Antibody edits against an acyl-CoA thioester hydrolase

The target is an acyl-CoA thioester hydrolase from Actinomycetes: MAEEFRTRVGVRGYELDTQGHLNGTVYHQYGEHARWECLRAAGISVDALLATGVGPVTLESTIRYHRELRGGDEVDVSCSFVWGSGKTFRVEQEFRRPDGELIAEISSTGGLMDLAERHLVADPAEHWRALATEPAVLNL

The starting antibody Fv, numbered sequentially along each chain, is: VH: EVQLVESGGGLVQPGGSLRLSCAASGFTHSNPFIHWVRQAPGKGLEWVASIFPLVDDESYADSVKGRFTISADTSKNTAYLQMNSLRAEDTAVYYCARELFRGLDYWGQGTLVTVSS VL: DIQMTQSPSSLSASVGDRVTITCRASQSNYNNIAWYQQKPGKAPKLLIYSADRLESGVPSRFSGSRSGTDFTLTISSLQPEDFATYYCQQQGSDPLTFGQGTKVEIK

Co-folded model of the target and the binder:
Amino acid sequence: MAEEFRTRVGVRGYELDTQGHLNGTVYHQYGEHARWECLRAAGISVDALLATGVGPVTLESTIRYHRELRGGDEVDVSCSFVWGSGKTFRVEQEFRRPDGELIAEISSTGGLMDLAERHLVADPAEHWRALATEPAVLNL
Amino acid sequence: EVQLVESGGGLVQPGGSLRLSCAASGFTHSNPFIHWVRQAPGKGLEWVASIFPLVDDESYADSVKGRFTISADTSKNTAYLQMNSLRAEDTAVYYCARELFRGLDYWGQGTLVTVSS
Amino acid sequence: DIQMTQSPSSLSASVGDRVTITCRASQSNYNNIAWYQQKPGKAPKLLIYSADRLESGVPSRFSGSRSGTDFTLTISSLQPEDFATYYCQQQGSDPLTFGQGTKVEIK
């Protein structure tokens, strides 16, 4: 019942490297997809976010690979937001097979960029809370 | 390979100031969070402050807010904790620690700060 | 603020025993829990990150688990070198908070 947000992605043939495994860079694309799906599940419209004049940015991201994925595999990608008291936040993500086997994990540090003034918003959690209809999905 | 070395501890009177340093070596291409964690004699661990140096994002425990300032000089791979208005309850071993991936994976040896008359 | 309530505060066990230490978070923090071992006079050492992931170089007798807001560190077969104090720590929000610690003594 109390489960983290997840979204399922199927591995496509054109995403594979020469050994038939999911290309390492595509994991970050799945991560980004899951982050947007998590925001959508929290009720945050991309249009509403952009209308406030801010955009999310990734400042640093680290991935750890544990197992390979191959064409036709399915993977569940989780998304858990971690809030600080400053201008950055983190997003922690796990890639798991449907049977629960850990495939990879991504840890990212991000912020909200004020697009006009070109600096990070001081309280991104407050900003997200004002937009979200289901803030608990973002751990708010 | 990664090493963190604290320095700057010592004996200080209540109301005094100290500046702790955390010199890092063996880092290659990361911008980890740097944390200060303290441990009073015979007591548990207490988080004090954190900084994400890439954008100078700082956070503080309520017990030190307004008195302590964390900072970093990325050109020297060094983080600092400026401690002002020191109190007896600030007496502790102060550790700096790195967080790169969901945990404090490297810790320094600690530096003792004693606040007494 | 998320408080971590760690129990027990101390325990004694024999070599070979299964030891279980628990932490409860006062609010949901998903799997944002780490476990540390600290020996007298030394800095803490990371054992487990993300509730159940074993840090590199940590013996496989250590494991972590999560059930809701309850987190468990298990030592499957206690060894003499496991005499130490263990701390949980949450990273789900500021302020970062530690449990009160559990001192494990070998009989």

All structures and effects on binding here are computed, not measured, and reflect how a structure prediction judges each interface.

1. Problem: What do heavy-chain V55→P and light-chain D94→Y do to the starting design, our first parent? Solution: They are expected to reduce affinity. In CDR-H2, proline keeps valine's packing on target L59, K87 and L120 and its backbone hydrogen bond to K87, and adds T88. In CDR-L3, tyrosine packs on target W83 and G84 but gives up aspartate's hydrogen bonds to S85. That loss may matter, though heavy-chain F33 and F52 also shed packing. The parent stays.

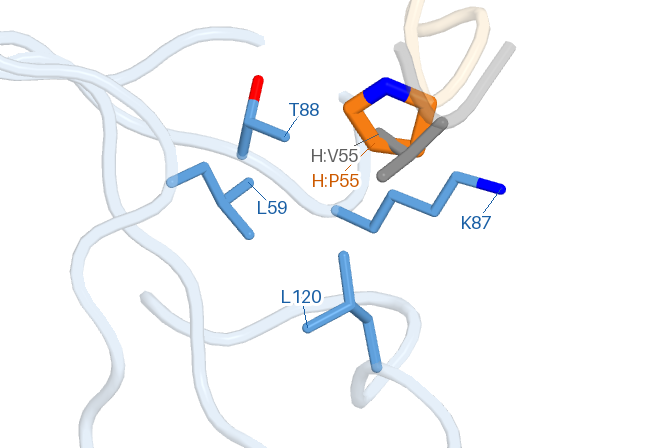
Heavy-chain V55→P is shown beside target L59, K87, T88 and L120, with the old side chain gray, the new one orange and target residues blue. Dashes in these pictures mark polar contacts in a single prediction; the text follows the consensus of the predictions, so the two can differ.

2. Problem: How does the parent take heavy-chain N31→F and E99→D? Solution: A large drop in affinity is expected, and neither edit is kept. In the parent, heavy-chain N31 in CDR-H1 makes a backbone hydrogen bond to target E60, and E99 in CDR-H3 forms a salt bridge with target R90. The shorter aspartate may not reach, or phenylalanine may disturb its loop, but the new complex is too uncertain to say.

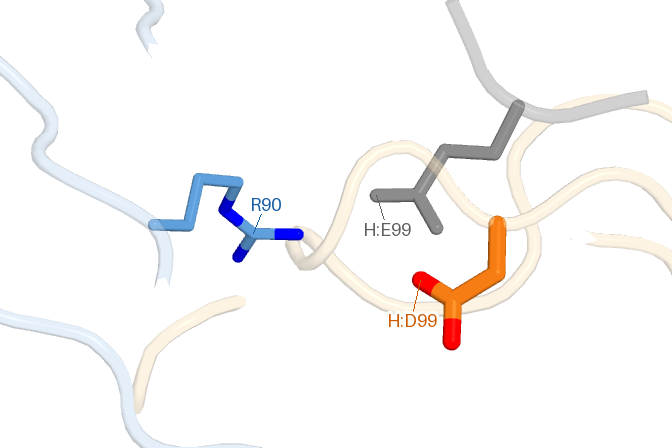
Heavy-chain E99→D is shown with target R90.

3. Problem: What follows from heavy-chain F52→S and F101→Y? Solution: This pair is expected to reduce affinity sharply and is dropped. Heavy-chain F52 rests on target L59 and T109, while F101 lies across target T62, R64, E105, I106 and S107. Serine removes a greasy ring, and tyrosine adds a hydroxyl that needs room and a partner. Either could hurt, and no reliable placement emerges to distinguish them.

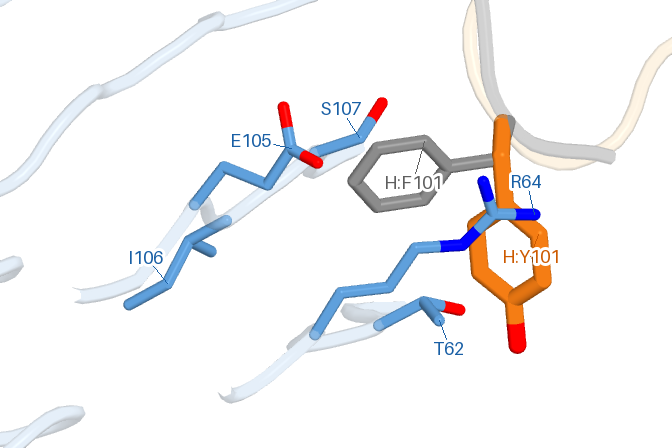
Heavy-chain F101→Y, laid onto the parent's pose, is shown with target T62, R64, E105, I106 and S107.

4. Problem: What about heavy-chain V55→L with framework edit light-chain Y49→E? Solution: Expected affinity falls steeply, so the parent stands. Leucine may crowd the space valine fills among target L59, K87 and L120. Glutamate replaces a tyrosine that hydrogen-bonds to target R64 and E105, and could repel the latter. Both ideas are tentative because the antibody's position is unresolved.

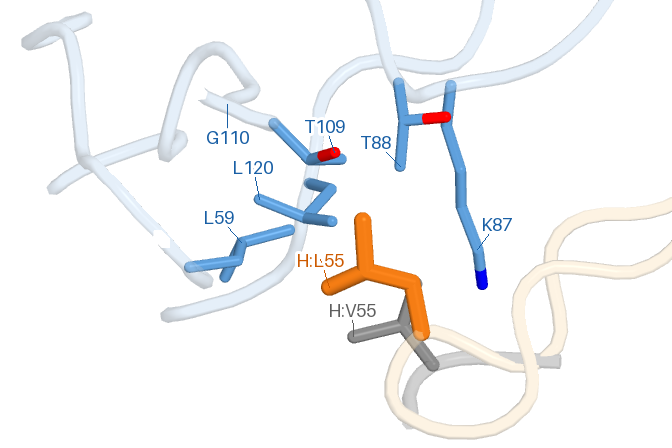
Heavy-chain V55→L, overlaid on the parent's pose, appears with target L59, K87, T88, T109, G110 and L120.

5. Problem: Where do heavy-chain G103→R and light-chain N29→I lead? Solution: They are expected to enhance affinity, and this design becomes the parent. Glycine had no steady target contact, whereas arginine reaches from CDR-H3 to form a salt bridge with target E105, despite nearby R64. Light-chain 29 has no steady contact before or after. Light-chain S50 gains a hydrogen bond to target E94, while light-chain Y49 lets go of E105 and heavy-chain N31 loses its bond to E60. The salt bridge is a plausible, unisolated cause.

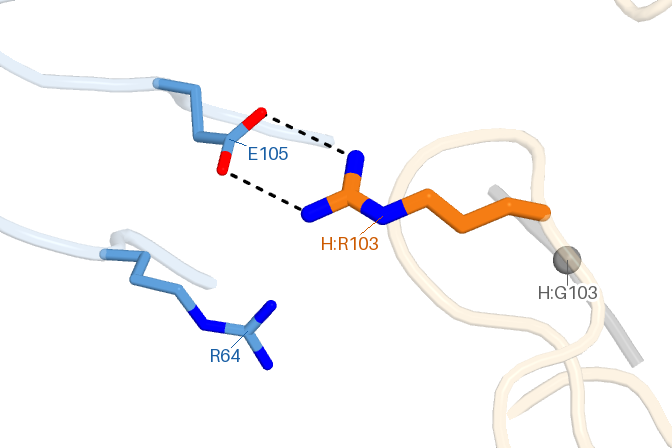
Heavy-chain G103→R is shown with target R64 and E105.

6. Problem: How does this parent respond to heavy-chain N31→K and light-chain S93→I? Solution: The edits are expected to reduce affinity and are set aside. Lysine, like asparagine, only grazes target E60, forming no salt bridge. In CDR-L3, serine brushes target V82 and W83, and isoleucine brushes just V82. Such faint contacts do not explain the decline.

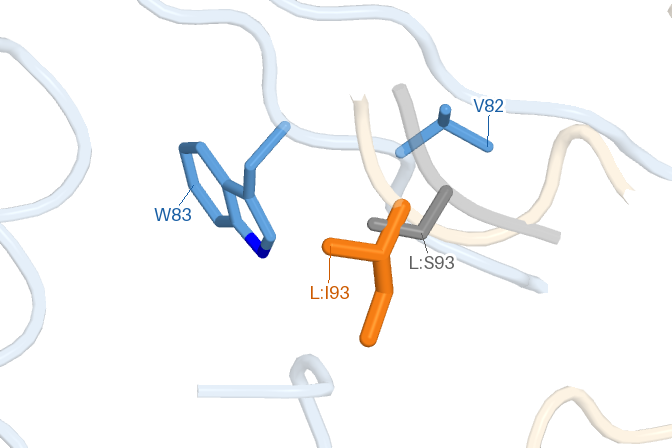
Light-chain S93→I is shown with target V82 and W83.

7. Problem: What happens with heavy-chain F33→R and light-chain Y30→N? Solution: Affinity is expected to stay about the same, and the parent is retained. In CDR-H1, phenylalanine packs on target R90 and T109. Arginine still packs on R90, despite their like charges, and hydrogen-bonds to T109. In CDR-L1, the smaller asparagine keeps target E4 but loses tyrosine's packing on A2 and E3. Heavy-chain H29 and L100 gain contacts with target E60 and T62, respectively, so gains and losses may cancel.

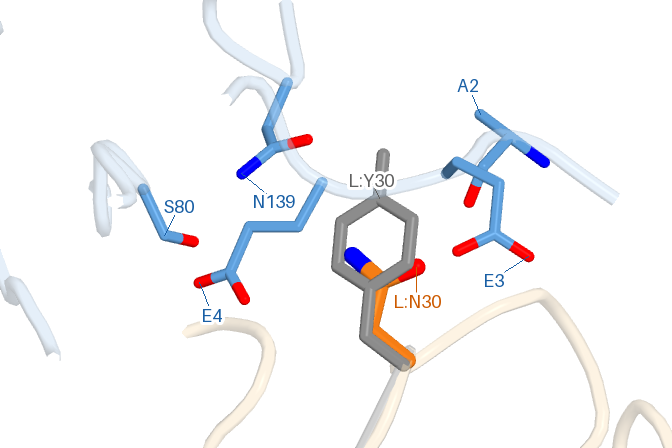
Light-chain Y30→N is shown with target A2, E3, E4, S80 and N139.

8. Problem: What is the effect of heavy-chain F101→G and R102→W? Solution: They are expected to reduce affinity greatly, and both are discarded. Glycine removes the ring spanning target T62 to R64 and E105 to S107. Tryptophan cannot reproduce arginine's salt bridges with target E92 and E94. Losing packing and charge pairing together probably undermines CDR-H3, though the complex cannot be modelled with confidence.

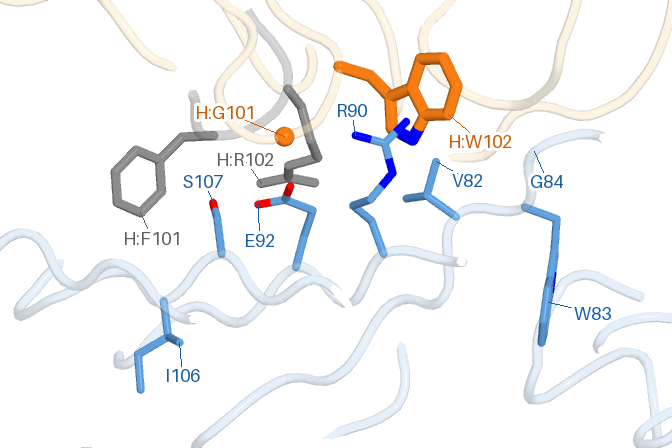
Heavy-chain R102→W and F101→G are shown with target V82, W83, G84, R90, E92, I106 and S107.

9. Problem: How do heavy-chain F52→L and light-chain S50→T fare? Solution: Much lower affinity is expected, leaving the parent in place. Phenylalanine packs on target L59 and T109, but leucine only skims T88 and T109. In CDR-L2, threonine keeps a hydroxyl yet loses serine's hydrogen bond to target E94. Together with design 3, this suggests that heavy-chain 52 prefers a broad ring, though neither design changes it alone.

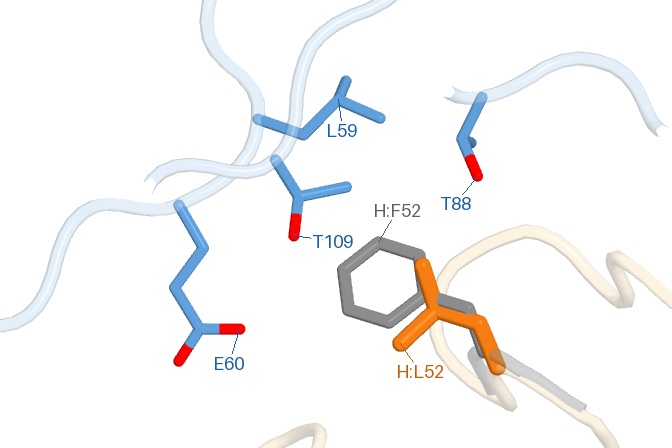
Heavy-chain F52→L is shown with target L59, E60, T88 and T109.

10. Problem: What comes of light-chain N32→L and S93→I? Solution: The pair is expected to enhance affinity, giving a new parent. In CDR-L1, asparagine only brushes target S80, whereas leucine packs on E92, perhaps against its nonpolar stem. Isoleucine stays marginal, near target V82, W83 and N139. Light-chain Y30 leaves target E3, packs on S80 and N139, and hydrogen-bonds to the F81 backbone. Since S93→I also appears in design 6, a better-seated CDR-L1 seems the likelier explanation, though it is unproven.

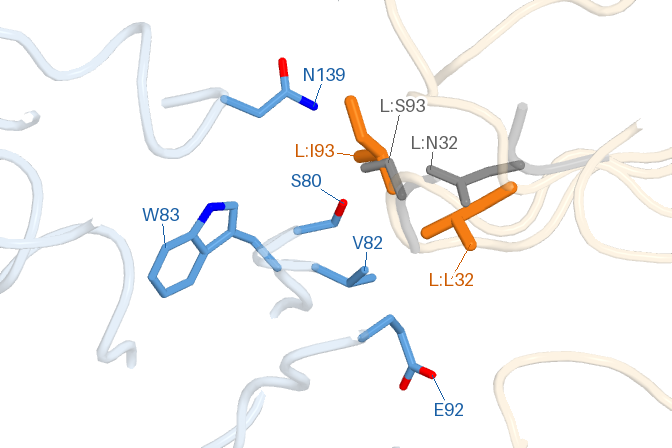
Light-chain S93→I and N32→L are shown with target S80, V82, W83, E92 and N139.

11. Problem: What do heavy-chain F101→H and light-chain N31→D bring? Solution: They are expected to reduce affinity substantially and are not adopted. Histidine packs on target T62 and S107 and hydrogen-bonds to S107, but loses phenylalanine's hold on I63, R64, E105 and I106. Light-chain N31 hydrogen-bonds to target E94, whereas aspartate sets a negative charge beside it. Reduced coverage and repulsion may both outweigh the new hydrogen bonds here and elsewhere.

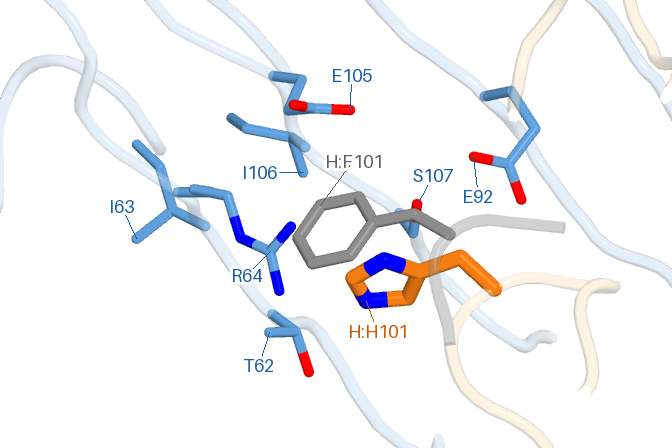
Heavy-chain F101→H is shown with target T62, I63, R64, E92, E105, I106 and S107.

12. Problem: How does the parent handle heavy-chain E99→L and F101→R? Solution: Again a large loss of affinity is expected, and the parent stays. Leucine packs on target R90 but cannot form glutamate's salt bridge. Arginine keeps target T62, R64 and E105, loses I63, I106 and S107, and brings positive charge close to R64. Both edits appear to weaken the fit of CDR-H3.

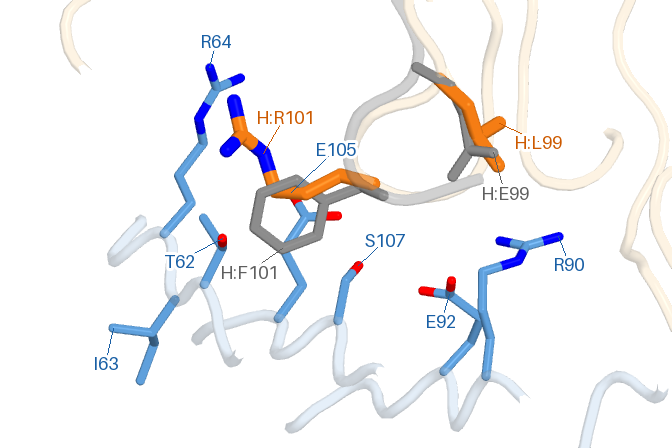
Heavy-chain F101→R and E99→L are shown with target T62, I63, R64, R90, E92, E105 and S107.

13. Problem: What results from heavy-chain F33→H and light-chain S28→H? Solution: These edits are expected to enhance affinity, and both enter the parent. At heavy-chain 33, histidine preserves the packing on target R90 and T109 with a smaller, more polar ring. Light-chain S28 only grazes target N139, whereas H28 makes a backbone hydrogen bond to it. That bond may help, but the credit cannot be divided.

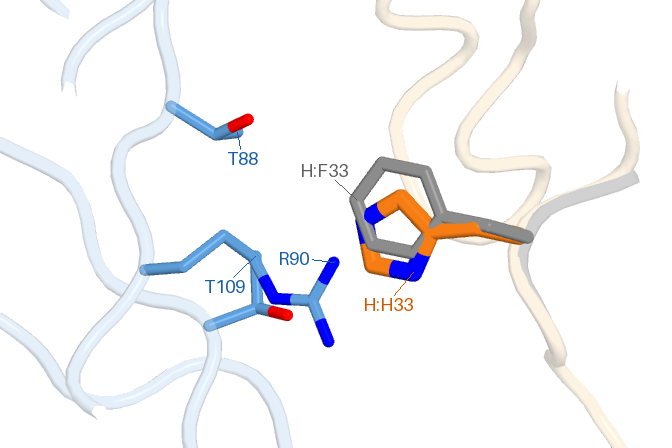
Heavy-chain F33→H is shown with target T88, R90 and T109.

14. Problem: What is the outcome of heavy-chain N31→K with light-chain G92→I? Solution: Expected affinity drops far below the parent's, so neither is kept. Lysine loses even asparagine's faint touch on target E60. Isoleucine, like glycine, only brushes target F81, V82 and N139, now also W83. Hydrogen bonds vanish between light-chain H28 and target N139, light-chain Y30 and target F81, and heavy-chain H29 and target T62. Added bulk in CDR-L3 may displace CDR-L1, but lysine, also present in design 6, could contribute.

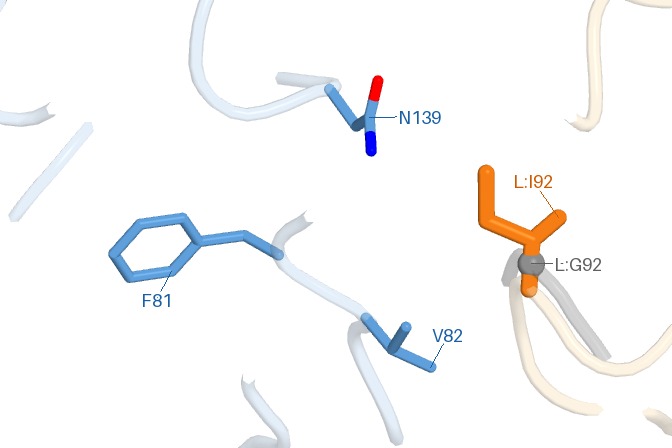
Light-chain G92→I is shown with target F81, V82 and N139.

Design 13 is the best overall, with far higher expected affinity than the start and a confidently predicted interface. It carries heavy-chain F33→H and G103→R, plus light-chain S28→H, N29→I, N32→L and S93→I.

Its sequence is: VH: EVQLVESGGGLVQPGGSLRLSCAASGFTHSNPHIHWVRQAPGKGLEWVASIFPLVDDESYADSVKGRFTISADTSKNTAYLQMNSLRAEDTAVYYCARELFRRLDYWGQGTLVTVSS VL: DIQMTQSPSSLSASVGDRVTITCRASQHIYNLIAWYQQKPGKAPKLLIYSADRLESGVPSRFSGSRSGTDFTLTISSLQPEDFATYYCQQQGIDPLTFGQGTKVEIK

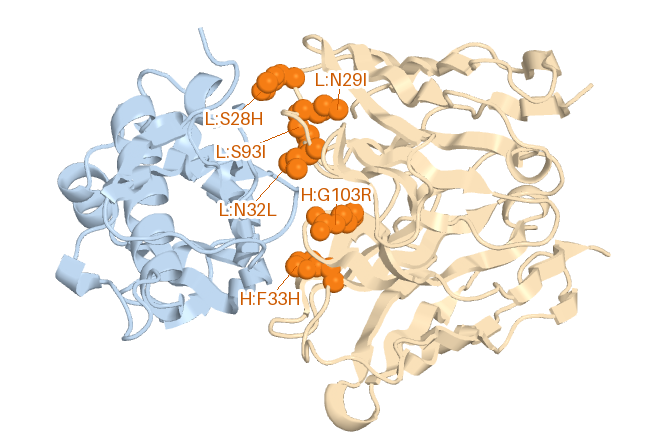
The whole final complex shows the target in pale blue, the binder in pale orange and side chains that differ from the start as orange spheres.

What does this target want? Because the edits come in pairs, single-position preferences remain inferences. In the heavy chain, the predictions favor F101 across the target strands bearing T62 and S107, flanked by E99 pairing with R90, R102 against E92 and R103 pairing with E105. They favor F52, L54 and V55 around target L59, with heavy-chain D57 hydrogen-bonding to K87 and T88. Heavy-chain 33 is more permissive, with histidine in the best design.

In the light chain, they favor H28 by target N139, Y30 by S80 and F81, a neutral hydrogen-bonding N31 at E94, leucine at 32 against E92, and D94 beside the W83 to S85 loop. They argue against replacing heavy-chain F52, E99 or F101, putting lysine or phenylalanine at heavy-chain 31, enlarging light-chain G92, or placing acids near target E94 and E105.